# Interface edits in a minibinder for a UPF0102 protein

The target is the UPF0102 protein SAMN03159496_01167 from Hyphomicrobiales.

Target sequence: MTASGSMPEGRQQKRRRAERRGHLSEYWAALYLLMKGYRILALRYRTRLGEVDIVARKKALVVFVEVKARAREGDAIDAVGFGTQRRIKAASEIWISRRRDAHLLSFRYDIIAMLPRRLPRHFPDAF

Starting minibinder sequence: MKLKYLIKLFYYYFVYKTLDKKQLKEIKKDLKKIIKKFKDPNSAEAKVFKELYKEFKEALKKA

Structure prediction before any mutation:
Amino acid sequence: MTASGSMPEGRQQKRRRAERRGHLSEYWAALYLLMKGYRILALRYRTRLGEVDIVARKKALVVFVEVKARAREGDAIDAVGFGTQRRIKAASEIWISRRRDAHLLSFRYDIIAMLPRRLPRHFPDAF
Amino acid sequence: MKLKYLIKLFYYYFVYKTLDKKQLKEIKKDLKKIIKKFKDPNSAEAKVFKELYKEFKEALKKA
């Protein structure tokens, strides 16, 4: 990131704080999955075609998780947009292609919404 | 890892901004113990706890 003045100082700081909150929410979501008996295989799995926030596993089920972070109480939780779904699916297919045991696994796409001071909402098979 | 430890850590997700210095030190100590037990310190699970440890370390500075 450049230090140039093409962007106001306050807006730059605000964007950086939002990014850190988003990443922190992913770690809390991962902890939540651990509590539910999942194991965490990858965090922020990135490919040229897309990215997956969390790759988790419970027995033979592998779950590709999108984390929706909300900083304020009461924010609506939107469905994952088609473009984002496509990027997640593209990245997951690369992840799957690299597994020798993929034929023994089942796959699912989930959303976890992290809400302040409330239990996370886990939407299995969300897309 | 024992489920009761995960529940204890997750409880702090709800309340960590209201924790006092003593509680924050206890959580930080617990996280450090958990992190030390990982065979692969670069695993995804180890990273979860390392990043949570950083969060409580920062909270302790502000307390």
């Amino acid at each position: 990131m450049t230090a140039s003045g093409s962007m106001p100082e306050g807006r730059q700081q605000k964007r950086r704080r939002a990014e850190r909150r988003g990443h922190l929410s992913e770690y809390w979501a991962a902890l939540y999955l651990l509590m539910k008996g999942y194991r965490i295989l990858a965090l922020r799995y990135r490919t040229r075609l897309g990215e997956v926030d969390i790759v988790a596993r419970k027995k033979a089920l592998v779950v590709f998780v999108e984390v929706k972070a909300r900083a304020r109480e009461g924010d609506a939780i939107d469905a994952v947009g088609f473009g984002t779904q496509r990027r997640i699916k593209a990245a997951s297919e690369i992840w799957i292609s690299r597994r020798r045991d993929a034929h023994l696994l089942s796959f699912r796409y989930d959303i976890i919404a992290m809400l302040p001071r409330r239990l996370p909402r886990h939407f299995p098979d969300a897309f | 890892m024992k489920l009761k430890y995960l529940i204890k850590l997750f409880y702090y997700y709800f309340v960590y901004k209201t924790l006092d210095k003593k509680q924050l030190k206890e959580i930080k100590k617990d996280l450090k113990k958990i992190i030390k037990k990982f065979k692969d310190p670069n695993s995804a699970e180890a990273k979860v706890f390392k990043e949570l440890y950083k969060e409580f370390k920062e909270a302790l500075k502000k307390a």

All structures and binding effects described here come from computational prediction, and none from laboratory measurement.

1. The predicted binding outlook for E45Q/F56W is strongly negative relative to the starting design, which serves as the first reference and stays in place. Both edits lie in the binder's third helix. E45 packs against target L34 and I40, hydrogen-bonds to the I40 backbone and forms a salt bridge with target R39. Glutamine keeps the packing and the hydrogen bond but has no charge to pair with the arginine. W56 meets target W28, as F56 does. The lost salt bridge is a plausible cause, although the larger ring may also contribute.

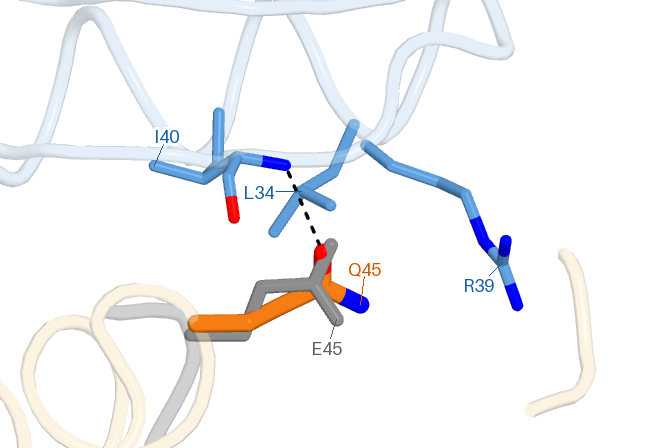
Binder edit E45Q beside target L34, R39 and I40, with the old side chain in gray, the new one in orange and target residues in blue. Only one of the repeated predictions is pictured each time, with dashes for its possible hydrogen bonds; the text goes by what most predictions agree on, which may be fewer bonds.

2. The F14I variant is expected to bind about as well as the reference, and the edit is not kept. F14, in the binder's first helix, rests against target loop residues R117, R118 and L119. Isoleucine retains R117 and L119, while binder F10 also reaches L119. An aromatic ring appears dispensable here.

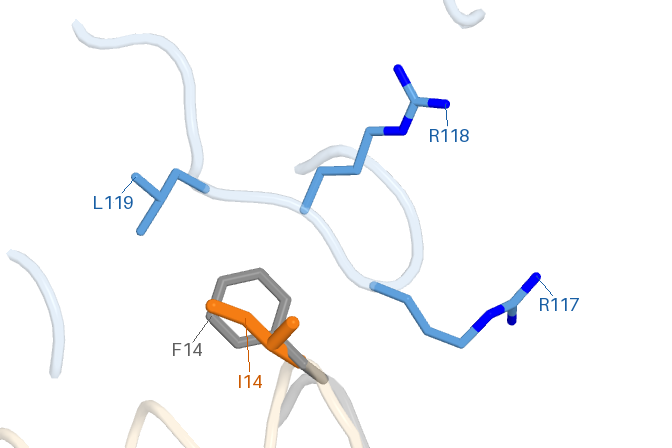
Edit F14I with target R117, R118 and L119.

3. For L9I/Y12F, the modelled interface binds better, and this variant becomes the reference. In the first helix, L9 only grazes target W28 and L31, whereas I9 settles against L31. Position 12 loses its hydroxyl and remains at the fringe of W28. Closer nonpolar packing at position 9 may explain the gain, but the step does not separate the two edits.

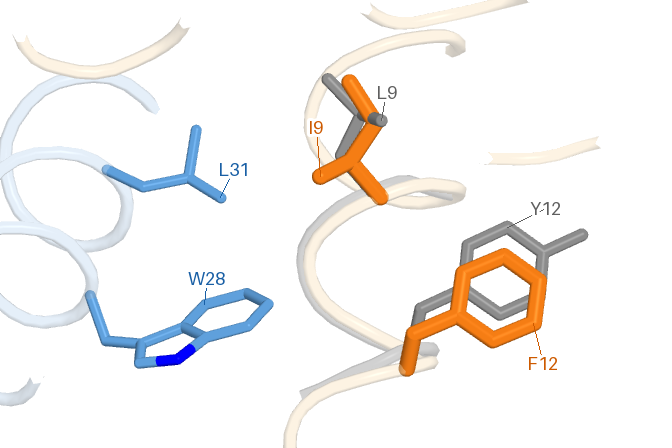
Edits L9I and Y12F with target W28 and L31.

4. In terms of predicted binding, E51F is a large setback. E51, in the third helix, lies against target Y27, and phenylalanine extends that contact to L24 and W28. Binder F12 also gains W28, but binder L3 leaves target M35 and binder K47 leaves target Y27 and L43. The ring may win its new contacts at the cost of the fit elsewhere. The reference is unchanged.

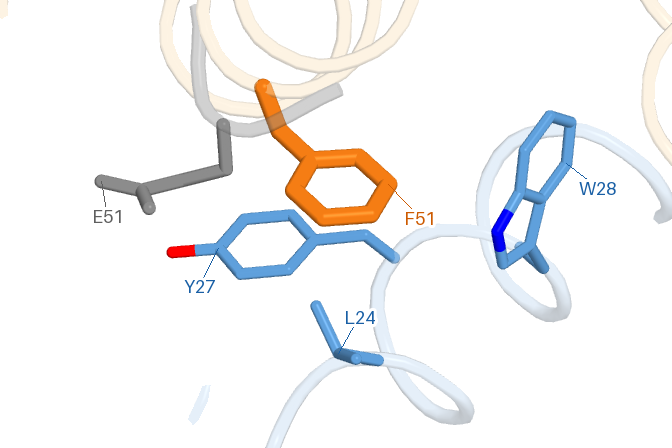
Edit E51F with target L24, Y27 and W28.

5. The computed effect of Y13L is to reduce target engagement, so tyrosine stays. From the first helix, Y13 packs against target W28 and M114 and hydrogen-bonds to the backbone of L115. Leucine keeps only W28, being shorter and without a polar group on its side chain. Binder L6, A44 and K47 also shed contacts, though F10 gains target L119. Tyrosine probably suits this site because it joins a broad packing surface to a hydrogen-bonding tip.

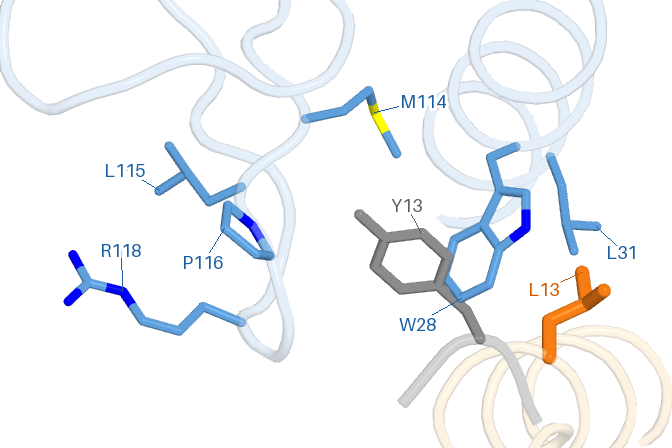
Edit Y13L with target W28, M114, L115 and nearby residues.

6. For V48L/L52G, the predicted outlook is much poorer, and neither edit is retained. In the reference's third helix, V48 fits against target A30 and L43, and L52 covers target Y27 and W28. The variant cannot be placed reliably on the target, so its contacts are unknown. Leucine could crowd the space at 48, while glycine removes a hydrophobic side chain and tends to destabilize helices.

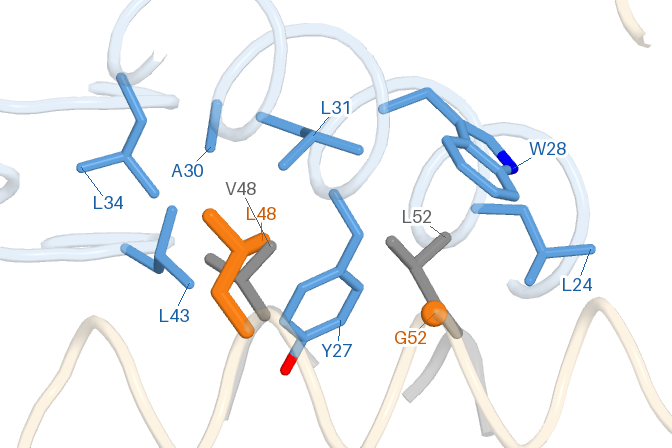
Edits V48L and L52G with target Y27, W28, A30, L43 and their neighbours.

7. The Y13R/E45D variant is predicted to bind far worse and is set aside. Again, no dependable binding geometry emerges. Arginine replaces the ring that meets target W28 and M114 with a flexible, charged chain. Aspartate keeps the charge of E45 but has less reach toward target R39. Both of the binder's hydrogen-bonding positions change together, and either could be responsible.

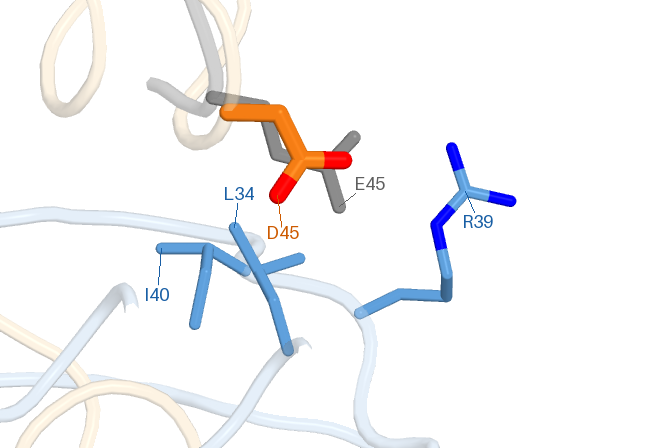
Edit E45D, laid onto the earlier design's pose, with target L34, R39 and I40.

8. With F10M, the interface is computed to bind worse, and the reference stands. F10 projects from the first helix among target W28, L31, Y32, M35 and P120. Methionine touches the same residues, although binder L6 loses target L31. The contacts alone explain little, but a flat, rigid ring may fill this partly aromatic site better than a flexible chain.

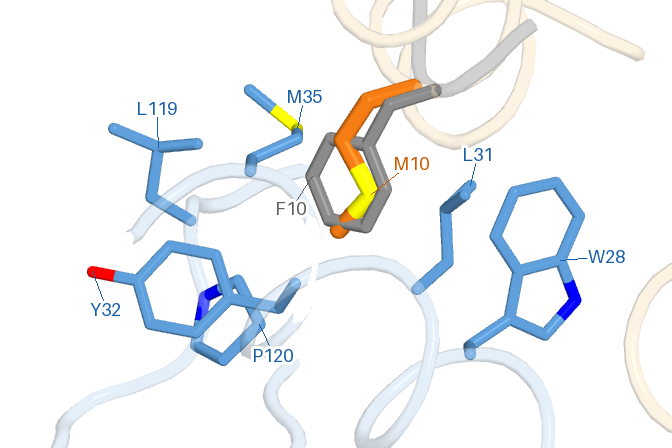
Edit F10M with target W28, L31, Y32, M35, L119 and P120.

9. E51L falls below the reference in predicted binding and is dropped. Leucine meets target Y27 just as glutamate does. Around it the interface shifts: binder Y13 gains target P120 and a hydrogen bond to the R118 backbone, A44 trades target L43 for L41, and K47 loses target Y27. Both hydrophobic replacements at 51 thus fare poorly and separate K47 from Y27. Glutamate may help position that lysine, which lies one helical turn away.

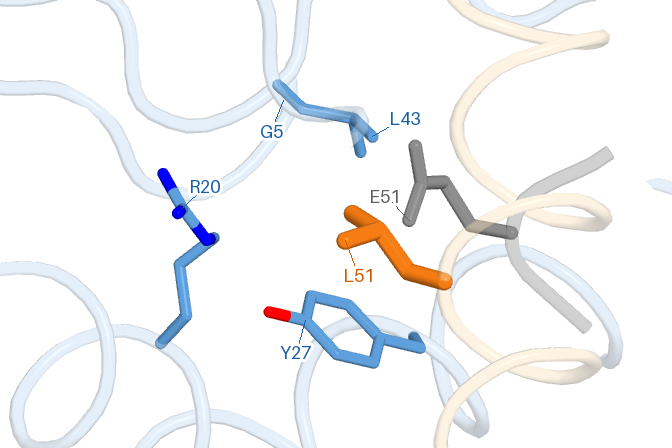
Edit E51L with target G5, R20, Y27 and L43.

10. F14T/E45D is expected to weaken target engagement and is not adopted. The small, polar threonine only brushes the target's R117–L119 loop. Aspartate holds on to target I40 and its backbone hydrogen bond, but loses L34 and the salt bridge to R39, so charge without sufficient length appears inadequate. Binder F10, A44 and V48 pick up contacts, and A44 loses target L43. With both edited sites loosened, the decline cannot be assigned to one.

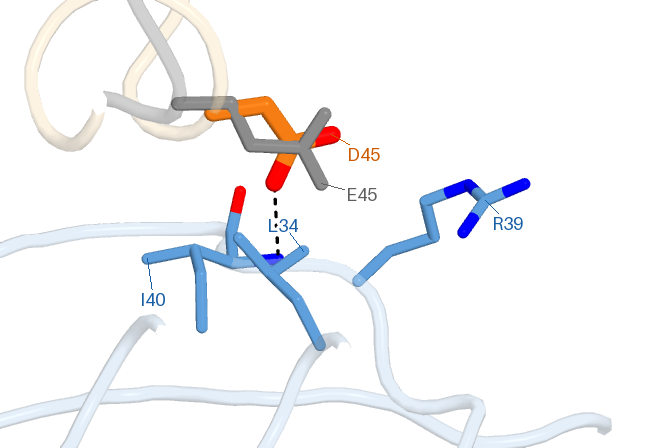
Edit E45D with target L34, R39 and I40.

11. The modelled binding outlook for F14L is positive, and the edit joins L9I/Y12F in a new reference. Leucine gives up target R117 but keeps R118 and L119, while binder I9 and F12 now both pack against target W28. Leucine may let the first helix seat more closely on that tryptophan. Isoleucine brought no gain in step 2, albeit before L9I/Y12F, which suggests that shape matters as well as size.

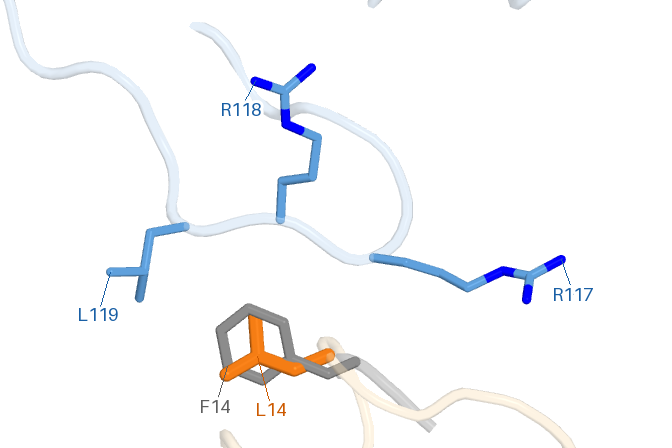
Edit F14L with target R117, R118 and L119.

12. The A44F variant is predicted to bind much more weakly, so alanine remains. A44, in the third helix, sits against target strand residues I40, A42 and L43. With phenylalanine there, the position of the binder on the target becomes uncertain. The likely reason is steric, since a gap suited to a methyl group may have no room for a benzyl group.

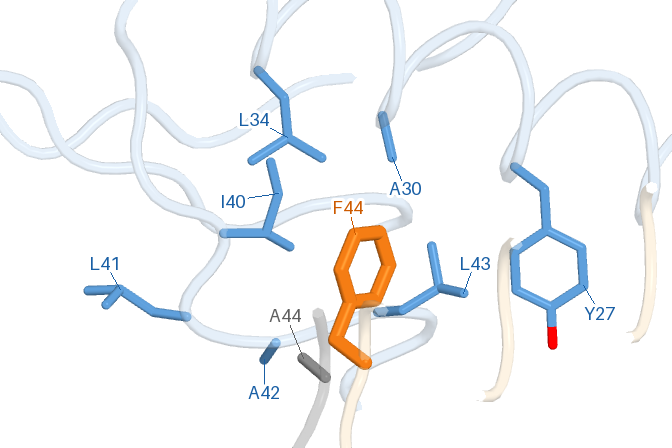
Edit A44F with target I40, L41, A42, L43 and surrounding residues.

13. For L14F/F49L, the computed interface is far weaker, and the reference holds. The restored F14 regains target R117. F49, in the third helix, packs against target L31 and L34, whereas leucine scarcely reaches L31. Binder I9 and F56 both lose target W28. Reversing the favorable edit of step 11 presumably accounts for part of the decline, and the underfilled site at 49 probably adds to it.

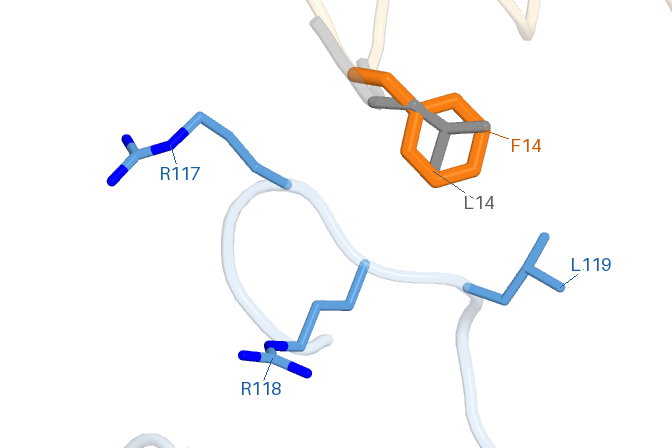
Edit L14F with target R117, R118 and L119.

14. In predicted binding, K47Q/L52I is neither a gain nor a loss, and it is not carried forward. Glutamine preserves the lysine's packing on target Y27 and L43 and adds a hydrogen bond to Y27. Isoleucine, like leucine, contacts target Y27, W28 and L31. Elsewhere, binder L6 loses target L31 and F56 loses target W28. These conservative replacements appear tolerated together.

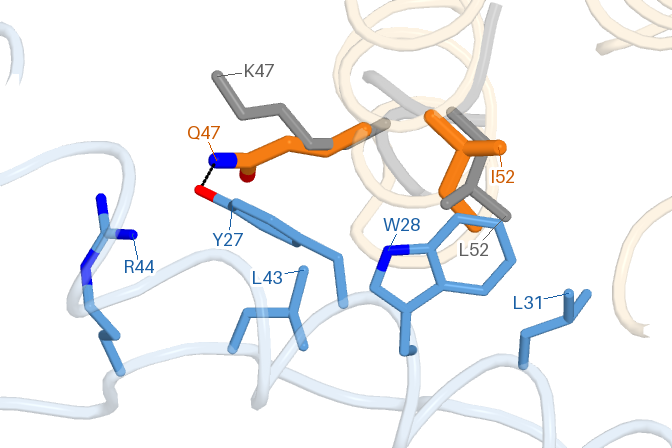
Edits K47Q and L52I with target Y27, W28, L31, L43 and R44.

15. Modelled target engagement drops sharply with L14A/L52V, and the variant is discarded. Alanine loses target R118 and L119 and merely skims R117. Valine keeps target W28 but no longer reaches Y27 or L31. Binder F10 and V48 each find a new partner, while L3 loses target M35. Removing nonpolar bulk from both helices probably leaves the interface underpacked, though the share of each edit is unknown.

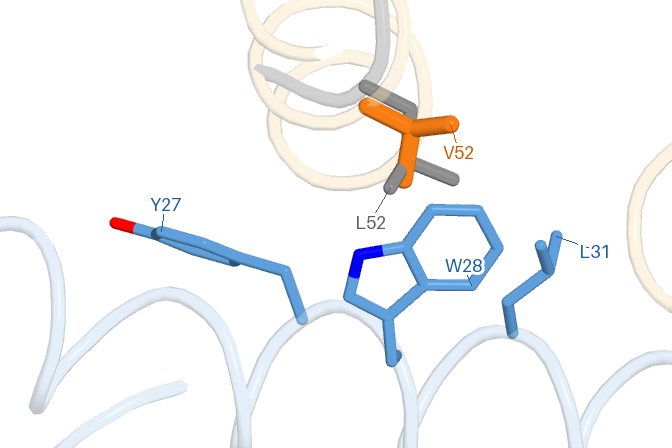
Edit L52V with target Y27, W28 and L31.

16. The predicted outlook for L3Y/L6W is negative, and both leucines stay. Near the start of the first helix, L3 rests on target M35, whereas tyrosine finds no stable partner. W6 contacts target L31, L34 and M35, exactly the residues that L6 does. The larger rings reach nothing new, and the loss at position 3 or crowding at 6 could explain the result.

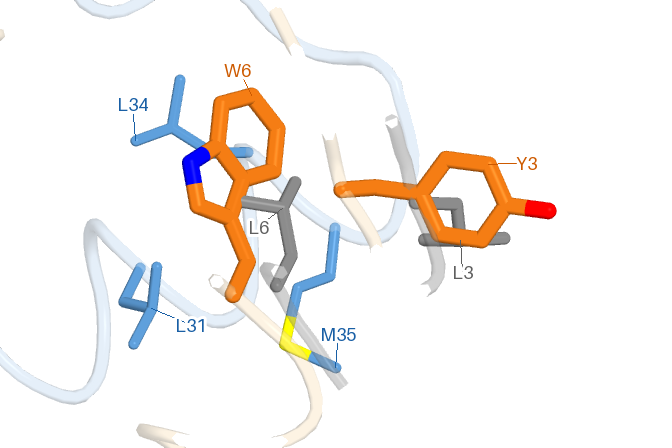
Edits L3Y and L6W with target L31, L34 and M35.

17. The I7K/F12W variant is expected to bind worse, leaving the reference as it is. Position 7, in the first helix, is marginal to target M35 as either isoleucine or lysine. W12 packs against target W28 as F12 does, and binder L52 loses target Y27. These small differences offer no clear explanation.

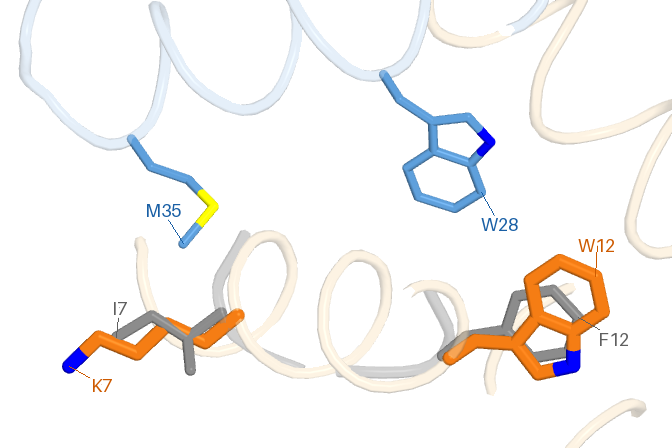
Edits I7K and F12W with target W28 and M35.

18. With E45V/F49W, predicted binding is far poorer, and the edits are rejected. The model gives no trustworthy arrangement of the complex. Valine cannot form the salt bridge with target R39, and tryptophan may overfill the space that F49 occupies beside target L31 and L34. Either change could disturb the seating of the third helix.

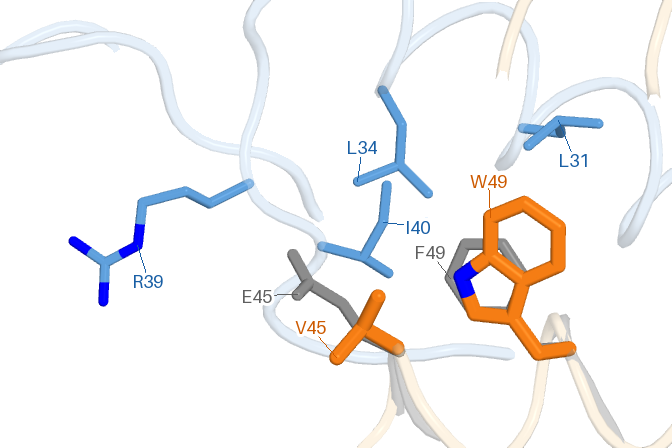
Edits E45V and F49W with target L31, L34, R39 and I40.

19. K47Q alone is on a par with the reference in computed binding, so lysine is retained. Glutamine keeps target L43 but loses Y27, and the hydrogen bond of step 14 does not recur. Neither the positive charge nor the Y27 contact seems essential at this position. The result also suggests that L52I was close to neutral in step 14.

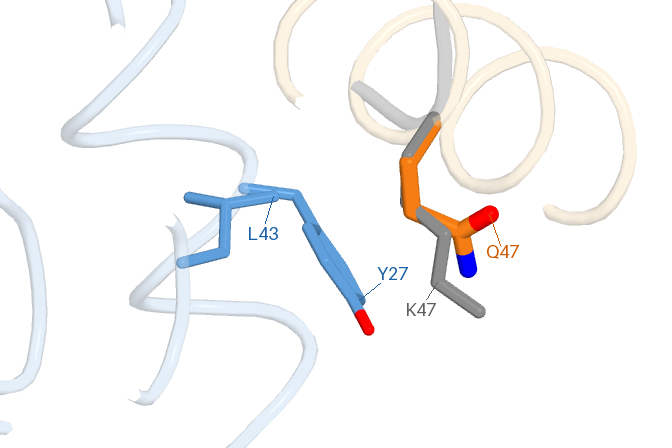
Edit K47Q with target Y27 and L43.

The best design overall is the reference from step 11, which carries L9I/Y12F/F14L. It has a confidently modelled interface and is predicted to bind better than the starting design.

Final sequence: MKLKYLIKIFYFYLVYKTLDKKQLKEIKKDLKKIIKKFKDPNSAEAKVFKELYKEFKEALKKA

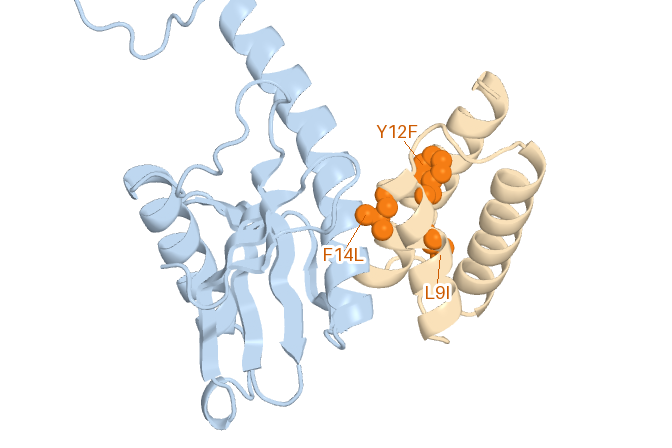
The final complex, with the target in pale blue, the binder in pale orange and the side chains at edits L9I/Y12F/F14L as orange spheres.

The predictions favor a binder that lays two helices over the target's hydrophobic helical face, around Y27, W28, L31, L34 and M35, with side chains closely matched in size. In the binder's first helix, they favor phenylalanine at 10, tyrosine at 13 for packing and its hydrogen bond to the target L115 backbone, and leucine at 14 against the target loop. I9 and F12 are favored as a pair beside target W28, and leucines at 3 and 6 cover target M35.

In the third helix, the predictions favor a small residue at 44 against the target strand, glutamate at 45 to reach target R39, and glutamate over a hydrophobic residue at 51. Evidence from paired edits supports keeping V48, F49 and a leucine-sized side chain at 52, while position 47 accepts lysine or glutamine. The changes to avoid are bulky rings at 44 or 51 and, judging from paired edits, tryptophan in place of smaller interface residues, loss of length or charge at 45, and small side chains at 14 or 52.